# A nanobody against a DUF6894 domain-containing protein

The target is a DUF6894 domain-containing protein from Sphingomonadales: MTRYYFHLYNDEITHDEEGMELADLDAAREWGRREVQYQAAESVKAHGHLILSHRLVICDAGGEVATITFGDVVRVG

The starting binder is a nanobody, numbered sequentially along its chain: QVQLQESGGGLVQAGGSLRLSCAASRSDFNIIIMNWYRQPPGMQRELVATIFLLFVRDYADSVKGRFTISRDRARNTVYLQMNSLKPEDTGVYYCNARIQEAETREEYEYWGQGTQVTVSS

In silico complex, binder last:
């Protein structure tokens, strides 16, 4: 179990000060991808845009360990 | 195997405030989605507020600006802050959660038993 922090960079910057205990980085990426899916949908609903470079940054105690962009979770057809 | 327990309901005068809590009986789960529903007297249960994962919140139009959903991840507890209460907010409030077991990553849905909110004019 490792504590991961999820920092959101969309139209604002939202820092995650609480964190979440997860089994490993794969688990953290799974949670991060689901969060980004919901955030991408909210961006369209609330603002009428989808900016693919908006992102969620996952950190542990040692620093940044992953980044998931809105473009990583959507396909535009 | 997981029990959701609502608390914080009661009788309040119009214009008043209440804070509802929904706590899970175990801490070895992660809450994926938490919903608050309400059932007014003689009416169908209706969705009031939802928290998705970490940040996304959604509200029924009738409560926007008055109700705020929040969570305490360390306590596996979700709150509904209800301000500027109206008699129309009267009903039984239920929490509903989709929860992931930490070890298996399997997801399950649970309902609380409800807490009564009564707003007098």

All structures and outcomes here are computed, not measured, and may not reflect real binding.

## The CDR3 and CDR1 contacts

R105F edits the binder's CDR3, where Arg105 forms salt bridges with the target's Asp24 and Glu30 and lies against Ala27. From what the model says, the edit likely diminishes binding, so the starting design stays the reference for comparison. The variant cannot be placed reliably on the target, probably because a neutral ring cannot pair with these acids.

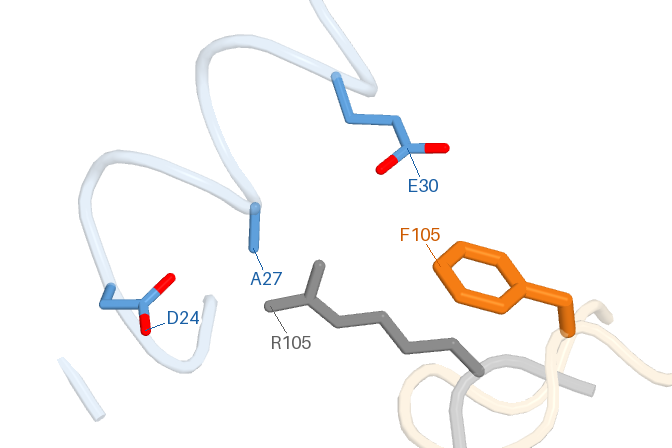
R105F beside the target's Asp24, Ala27 and Glu30, with the old side chain gray, the new one orange and target residues blue. Here and below, any dashes link polar atoms that lie close in one sampled model; a bond that most other predictions lack is treated as absent in the text.

N30Y/I33V/L54P spans CDR1 and CDR2. The binder's Asn30 rests on target Trp31, Ile33 grazes target Tyr38, and Leu54 packs against target Phe6 and Glu35, with a backbone hydrogen bond to the latter. Applied to the reference, the set is predicted to disfavor binding. No dependable pose emerges. Proline lacks a backbone NH and could disrupt that bond, but any of the edits may be responsible.

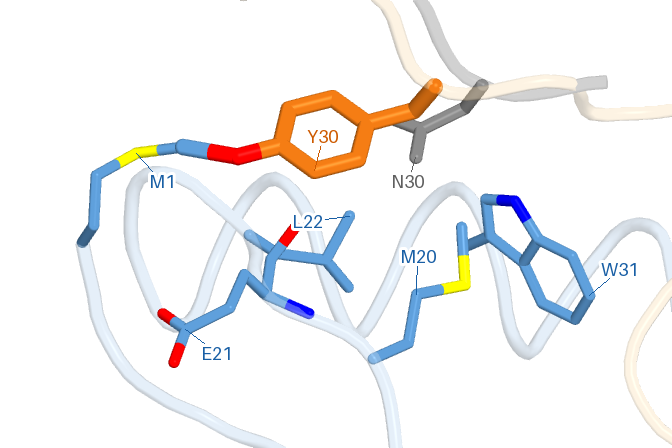
N30Y near the target's Met20, Glu21, Leu22 and Trp31.

R105Y again replaces the binder arginine that pairs with target Asp24 and Glu30. The binder bearing it is expected to stick worse than the reference. Its placement is uncertain too, suggesting that a hydroxyl on the ring is no substitute for positive charge.

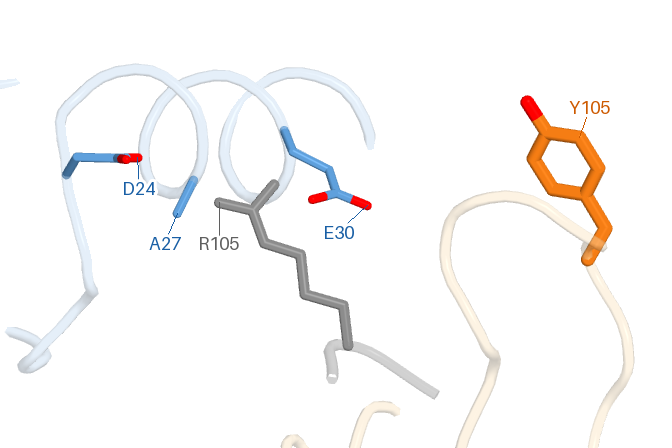
R105Y laid onto the reference pose, with the target's Asp24, Ala27 and Glu30.

## CDR2 against helix and strand

L53E changes a CDR2 leucine that lies across the target's helical residues Trp31, Arg34, Glu35 and Tyr38. According to the model, it likely has little effect on binding, and it is not kept. Glu53 still touches Trp31 and gains a salt bridge with Arg34, but leaves Tyr38 and sits near the like charge of Glu35. Elsewhere, binder Arg73 picks up target Met20. The gains and costs may roughly cancel.

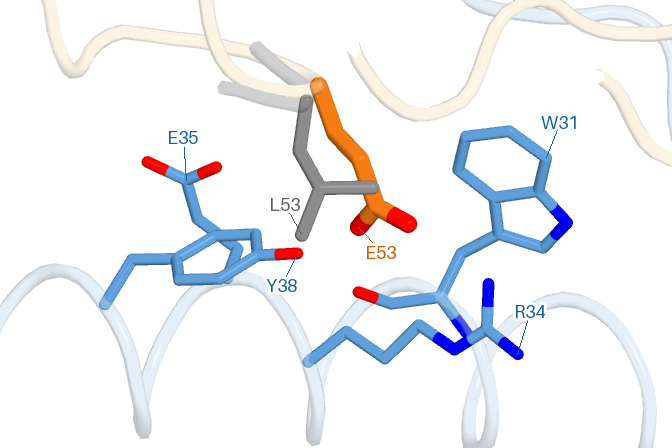
L53E among the target's Trp31, Arg34, Glu35 and Tyr38.

F55Y adds a hydroxyl to the binder's Phe55, which packs against target Leu8, Thr14 and Glu35. Applied to the reference, it strongly favors predicted binding, and this variant becomes the reference. Tyr55 keeps that packing, hydrogen-bonds to the backbone of target Phe6 in a strand, and bonds to Glu35 through its own backbone. The hydroxyl probably anchors a ring that already fits, adding a directional bond without sacrificing nonpolar contact.

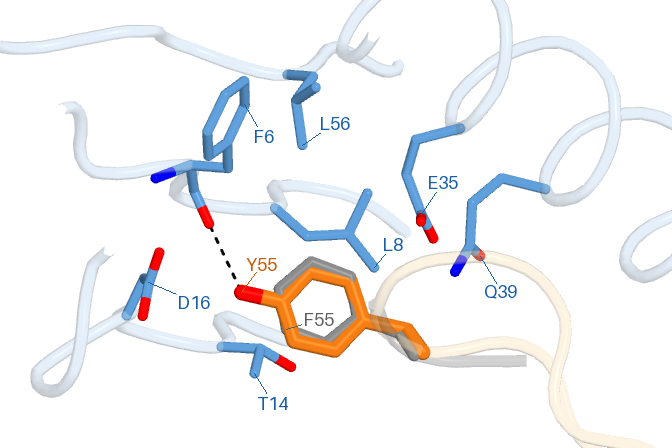
F55Y with the target's Phe6, Leu8, Thr14 and Glu35.

V56I/Q100E/R105G alters CDR2 and CDR3. The binder's Val56 lies on target Tyr38, Gln39 and Glu42, Gln100 hydrogen-bonds to target Trp31, and Arg105 holds the acidic patch at Asp24 and Glu30. This variant is predicted to stick far worse than the reference. The pose shifts: Ile56 meets target Leu8 and Glu35, Glu100 pairs with target Arg34, and Gly105 has no lasting partner. Binder Asn30 also leaves Trp31, and Phe52 leaves Tyr38. Losing the arginine is a plausible cause, though it is not isolated here.

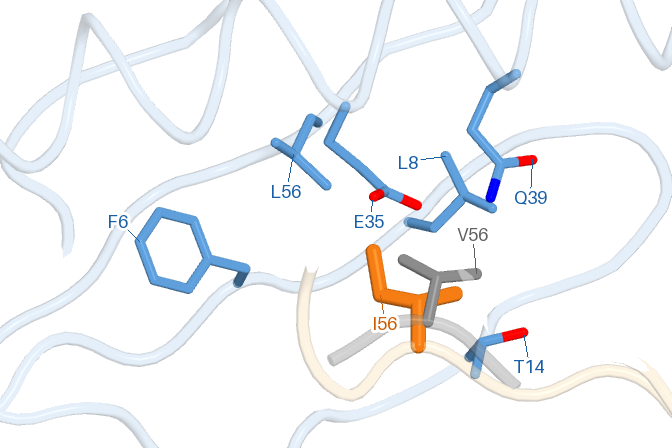
V56I with the old binder laid onto the new pose, near the target's Leu8, Glu35 and Gln39.

## Around the target's Trp31 and Tyr38

N30Q/L54Y/R105V replaces the binder's Asn30, now against target Met20 and Trp31, along with Leu54 on Phe6 and Glu35, and Arg105 at the acidic patch. The model suggests that the set greatly diminishes binding. It finds no reliable pose. The charge at 105 is gone and tyrosine may crowd the leucine's site, but these effects cannot be separated.

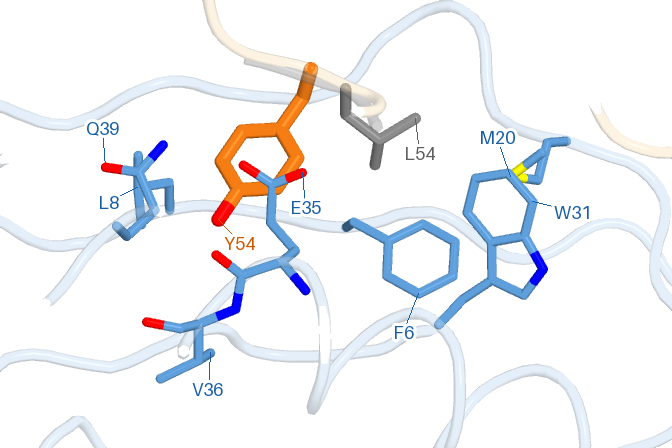
L54Y laid onto the reference pose, near the target's Phe6, Met20, Trp31 and Glu35.

I32L swaps a CDR1 isoleucine, packed against target Trp31 and Arg34, for its isomer. Applied to the reference, it is expected to disfavor binding heavily. The complex is no longer predicted with confidence, so there are no new contacts to explain why. Isoleucine branches closer to the backbone than leucine, and that shape may matter for the fit or for the loop's conformation.

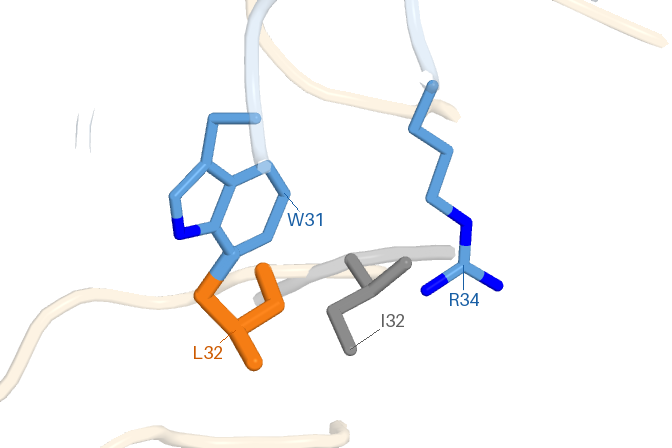
I32L beside the target's Trp31 and Arg34.

I32N/F52W/Y55W changes that same binder isoleucine, plus Phe52, which rests on target Tyr38, and Tyr55, which bonds to the target's Phe6 backbone. The binder bearing these edits is modelled to stick far worse than the reference. Its position is unresolved. Asparagine gives up a nonpolar surface and the tryptophans need more room, so several explanations are possible.

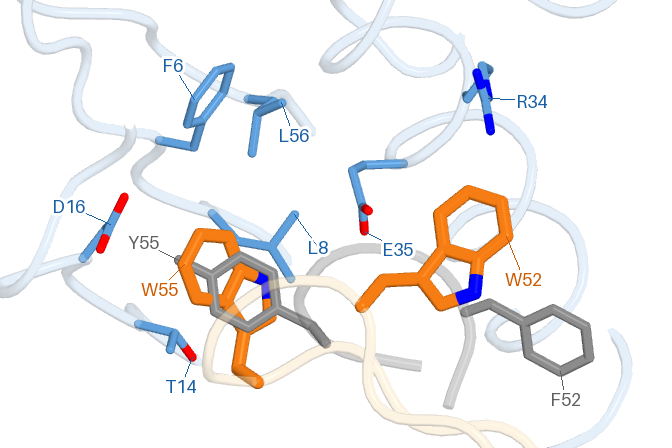
Y55W and F52W, with the target's Phe6, Leu8, Thr14, Arg34 and Glu35.

F52L/L53G/V56T edits CDR2 along the target helix. There, binder Phe52 touches Tyr38, Leu53 spans Trp31, Arg34, Glu35 and Tyr38, and Val56 meets Tyr38, Gln39 and Glu42. From what the model says, the set likely enhances binding, and all three edits enter the reference. Leu52 keeps the contact with Tyr38, Gly53 only brushes the helix, and Thr56 hydrogen-bonds to Gln39. Threonine offers valine's shape with a polar group, and smaller neighbors may let the loop settle, though no single edit can take the credit. Together with L53E, this suggests that leucine at 53 is dispensable.

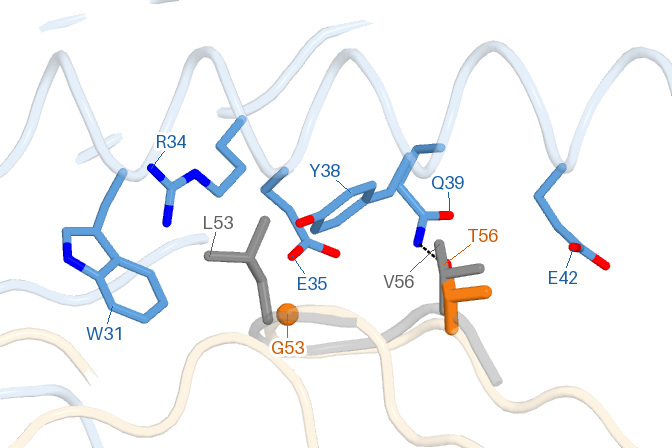
V56T and L53G along the target's Trp31, Glu35, Tyr38 and Gln39.

## The acidic patch and the CDR2 footprint

R105I puts a branched hydrocarbon in place of the binder arginine that reaches target Asp24, Ala27 and Glu30. Applied to the reference, it sharply disfavors computed binding. Ile105 makes no stable contact. Hydrogen bonds also disappear between binder Gln100 and target Glu30, and between binder Arg73 and the target's Gly19 backbone. Since this edit stands alone, it suggests that the arginine helps steady contacts beyond its own.

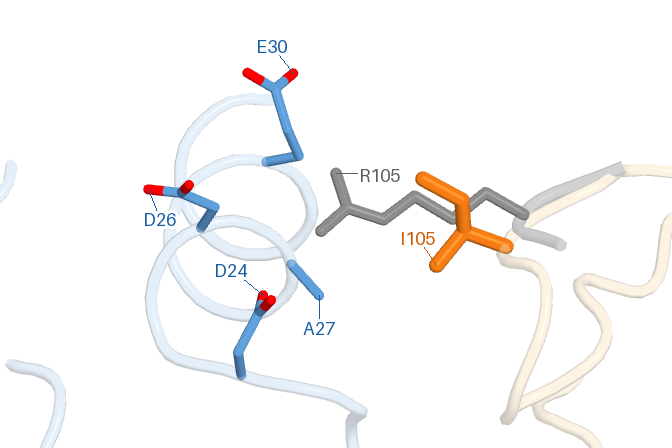
R105I near the target's Asp24, Asp26, Ala27 and Glu30.

I33W/L52Y/L54G changes the binder's Ile33, which has no consistent target partner, Leu52 on target Tyr38, and Leu54 on target Phe6 and Glu35. The variant is expected to stick far worse than the reference. The model cannot settle on a pose. Glycine removes the side chain that meets Phe6, while the added rings could crowd the binder's own loops.

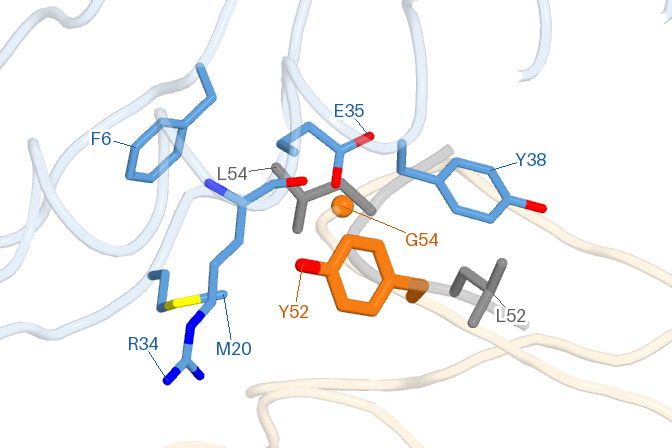
L52Y and L54G, with the target's Phe6, Met20, Glu35 and Tyr38.

L54A/Y55F/Q100A trims the binder's Leu54 against target Phe6, Tyr55 bonded to that residue's backbone, and Gln100, which hydrogen-bonds to target Glu30 and Trp31. By the model's account, the set likely diminishes binding severely. No trustworthy pose remains. Y55F undoes an edit already shown to help the prediction, so it probably contributes, while the alanines' share is unknown.

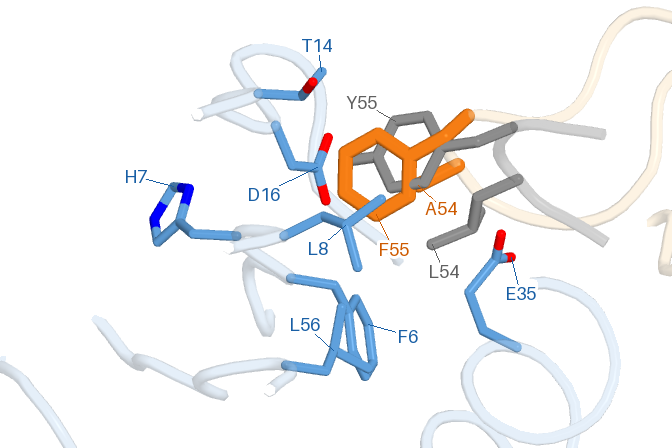
Y55F and L54A near the target's Phe6, Leu8, Thr14 and Glu35.

T56D/D58E/A102L replaces the binder's Thr56, bonded to target Gln39, Asp58, paired with target Lys45, and Ala102, which skims target Met1 and Ala23. Applied to the reference, the set is predicted to disfavor binding strongly. The binder's placement is again unreliable. An added negative charge near target Glu42 could be repulsive, but the result does not single out any edit.

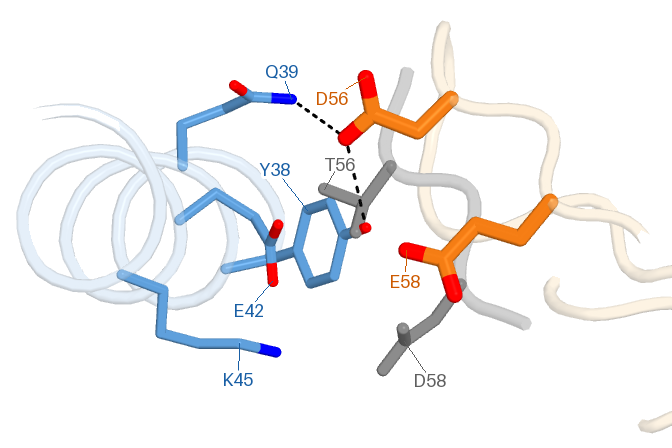
T56D and D58E beside the target's Tyr38, Gln39, Glu42 and Lys45.

## Around the target's Met20 and Glu21

N30S/G53Y/R105S touches every CDR. The binder's Asn30 lies on target Met20 and Trp31 and now bonds to the Glu21 backbone, Gly53 sits lightly by target Glu35 and Tyr38, and Arg105 pairs with Asp24 and Glu30. The binder bearing the set is predicted to stick far worse than the reference. In a shifted pose, Ser30 keeps only Met20 and Ser105 finds no partner. Tyr53 reaches target Phe6, Asp16, Met20 and Trp31, while binder Tyr55 loses Phe6, Leu8 and Thr14. The new ring's contacts apparently cannot make up for the anchors lost.

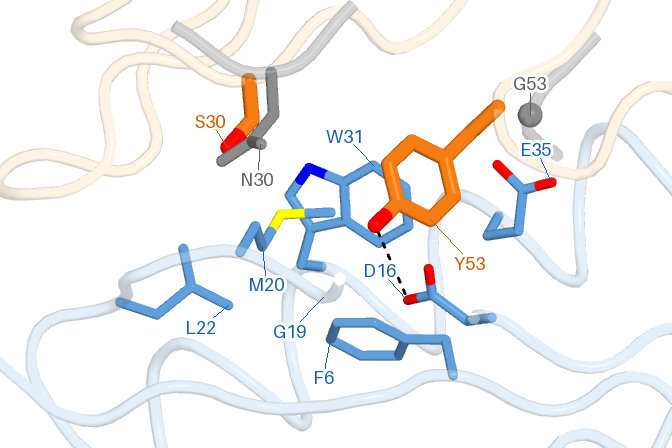
G53Y and N30S with the old binder laid onto the new pose, near the target's Phe6, Asp16, Met20 and Trp31.

N30L/L54Q/Y55W edits the binder's Asn30 at target Met20, Glu21 and Trp31, Leu54 at Phe6 and Glu35, and Tyr55 at Phe6, Leu8, Thr14 and Glu35. From what the model says, it likely diminishes binding greatly. Locally, much looks reasonable: Gln54 hydrogen-bonds to target Asp16, and Trp55 keeps the bond to the Phe6 backbone while reaching His15 and Asp16. However, Leu30 touches only target Leu22, and the binder's framework residue Arg73 loses its salt bridge with Asp16 and its backbone bond to Glu18. Those losses may outweigh the new contacts, which is why an edit's surroundings need checking too.

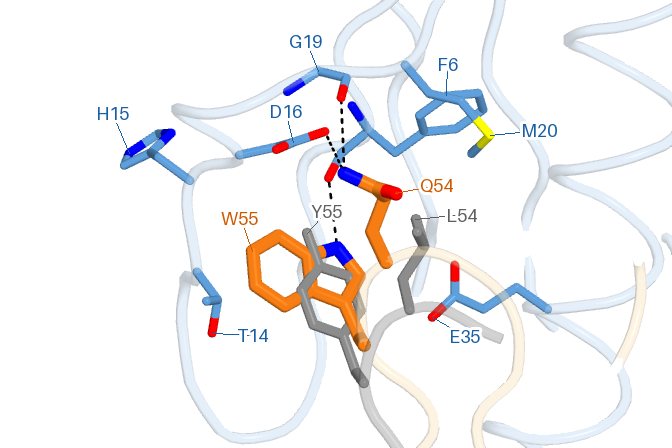
Y55W and L54Q with the target's Phe6, Thr14, His15, Asp16, Met20 and Glu35.

A102I enlarges the CDR3 alanine that only skims target Met1 and Ala23. Applied to the reference, it favors predicted binding and is kept. Ile102 packs against target Met1, Glu21 and Leu22, probably filling space that alanine leaves open. The similar A102L came with edits at 56 and 58, so that variant says little about leucine here.

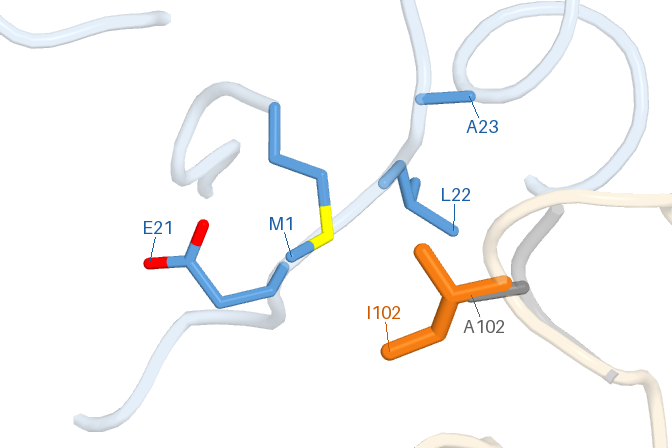
A102I among the target's Met1, Glu21, Leu22 and Ala23.

## What this target wants from a binder

The best design carries F52L/L53G/F55Y/V56T/A102I. It has a confidently modelled interface and is predicted to bind far better than the starting nanobody.

Its sequence is: QVQLQESGGGLVQAGGSLRLSCAASRSDFNIIIMNWYRQPPGMQRELVATILGLYTRDYADSVKGRFTISRDRARNTVYLQMNSLKPEDTGVYYCNARIQEIETREEYEYWGQGTQVTVSS

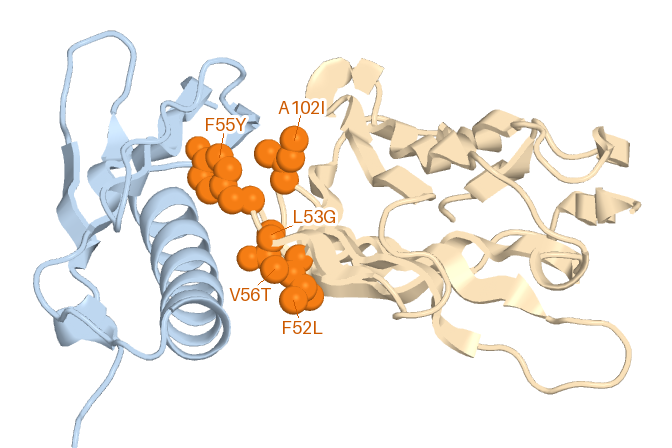
The whole final complex, with the target pale blue, the binder pale orange and side chains that differ from the start as orange spheres.

The predictions favor three well-supported binder anchors: tyrosine at 55 to reach the target's Phe6 backbone, arginine at 105 for the acidic patch around Glu30, and isoleucine at 32 against Trp31 and Arg34. They also favor isoleucine at 102 to pack beside Met1 and Leu22. Leu52, Gly53 and Thr56 are favored as a group, giving a compact CDR2 with a hydrogen bond to target Gln39.

Evidence for keeping binder Asn30, Leu54 and Gln100 is less direct, since they changed only in combinations. Leu54 supplies nonpolar packing on target Phe6 and Met20, while the amides at 30 and 100 supply hydrogen bonds around Trp31. The binder's Asp58, Arg73 and Glu107 meet opposite charges on target Lys45, Asp16 and Glu18, and Arg34, respectively, though none was tested alone.

The predictions argue against neutral replacements at 105, against even the conservative move to leucine at 32, and against bulkier CDR2 combinations that gain local contacts while established anchors come loose.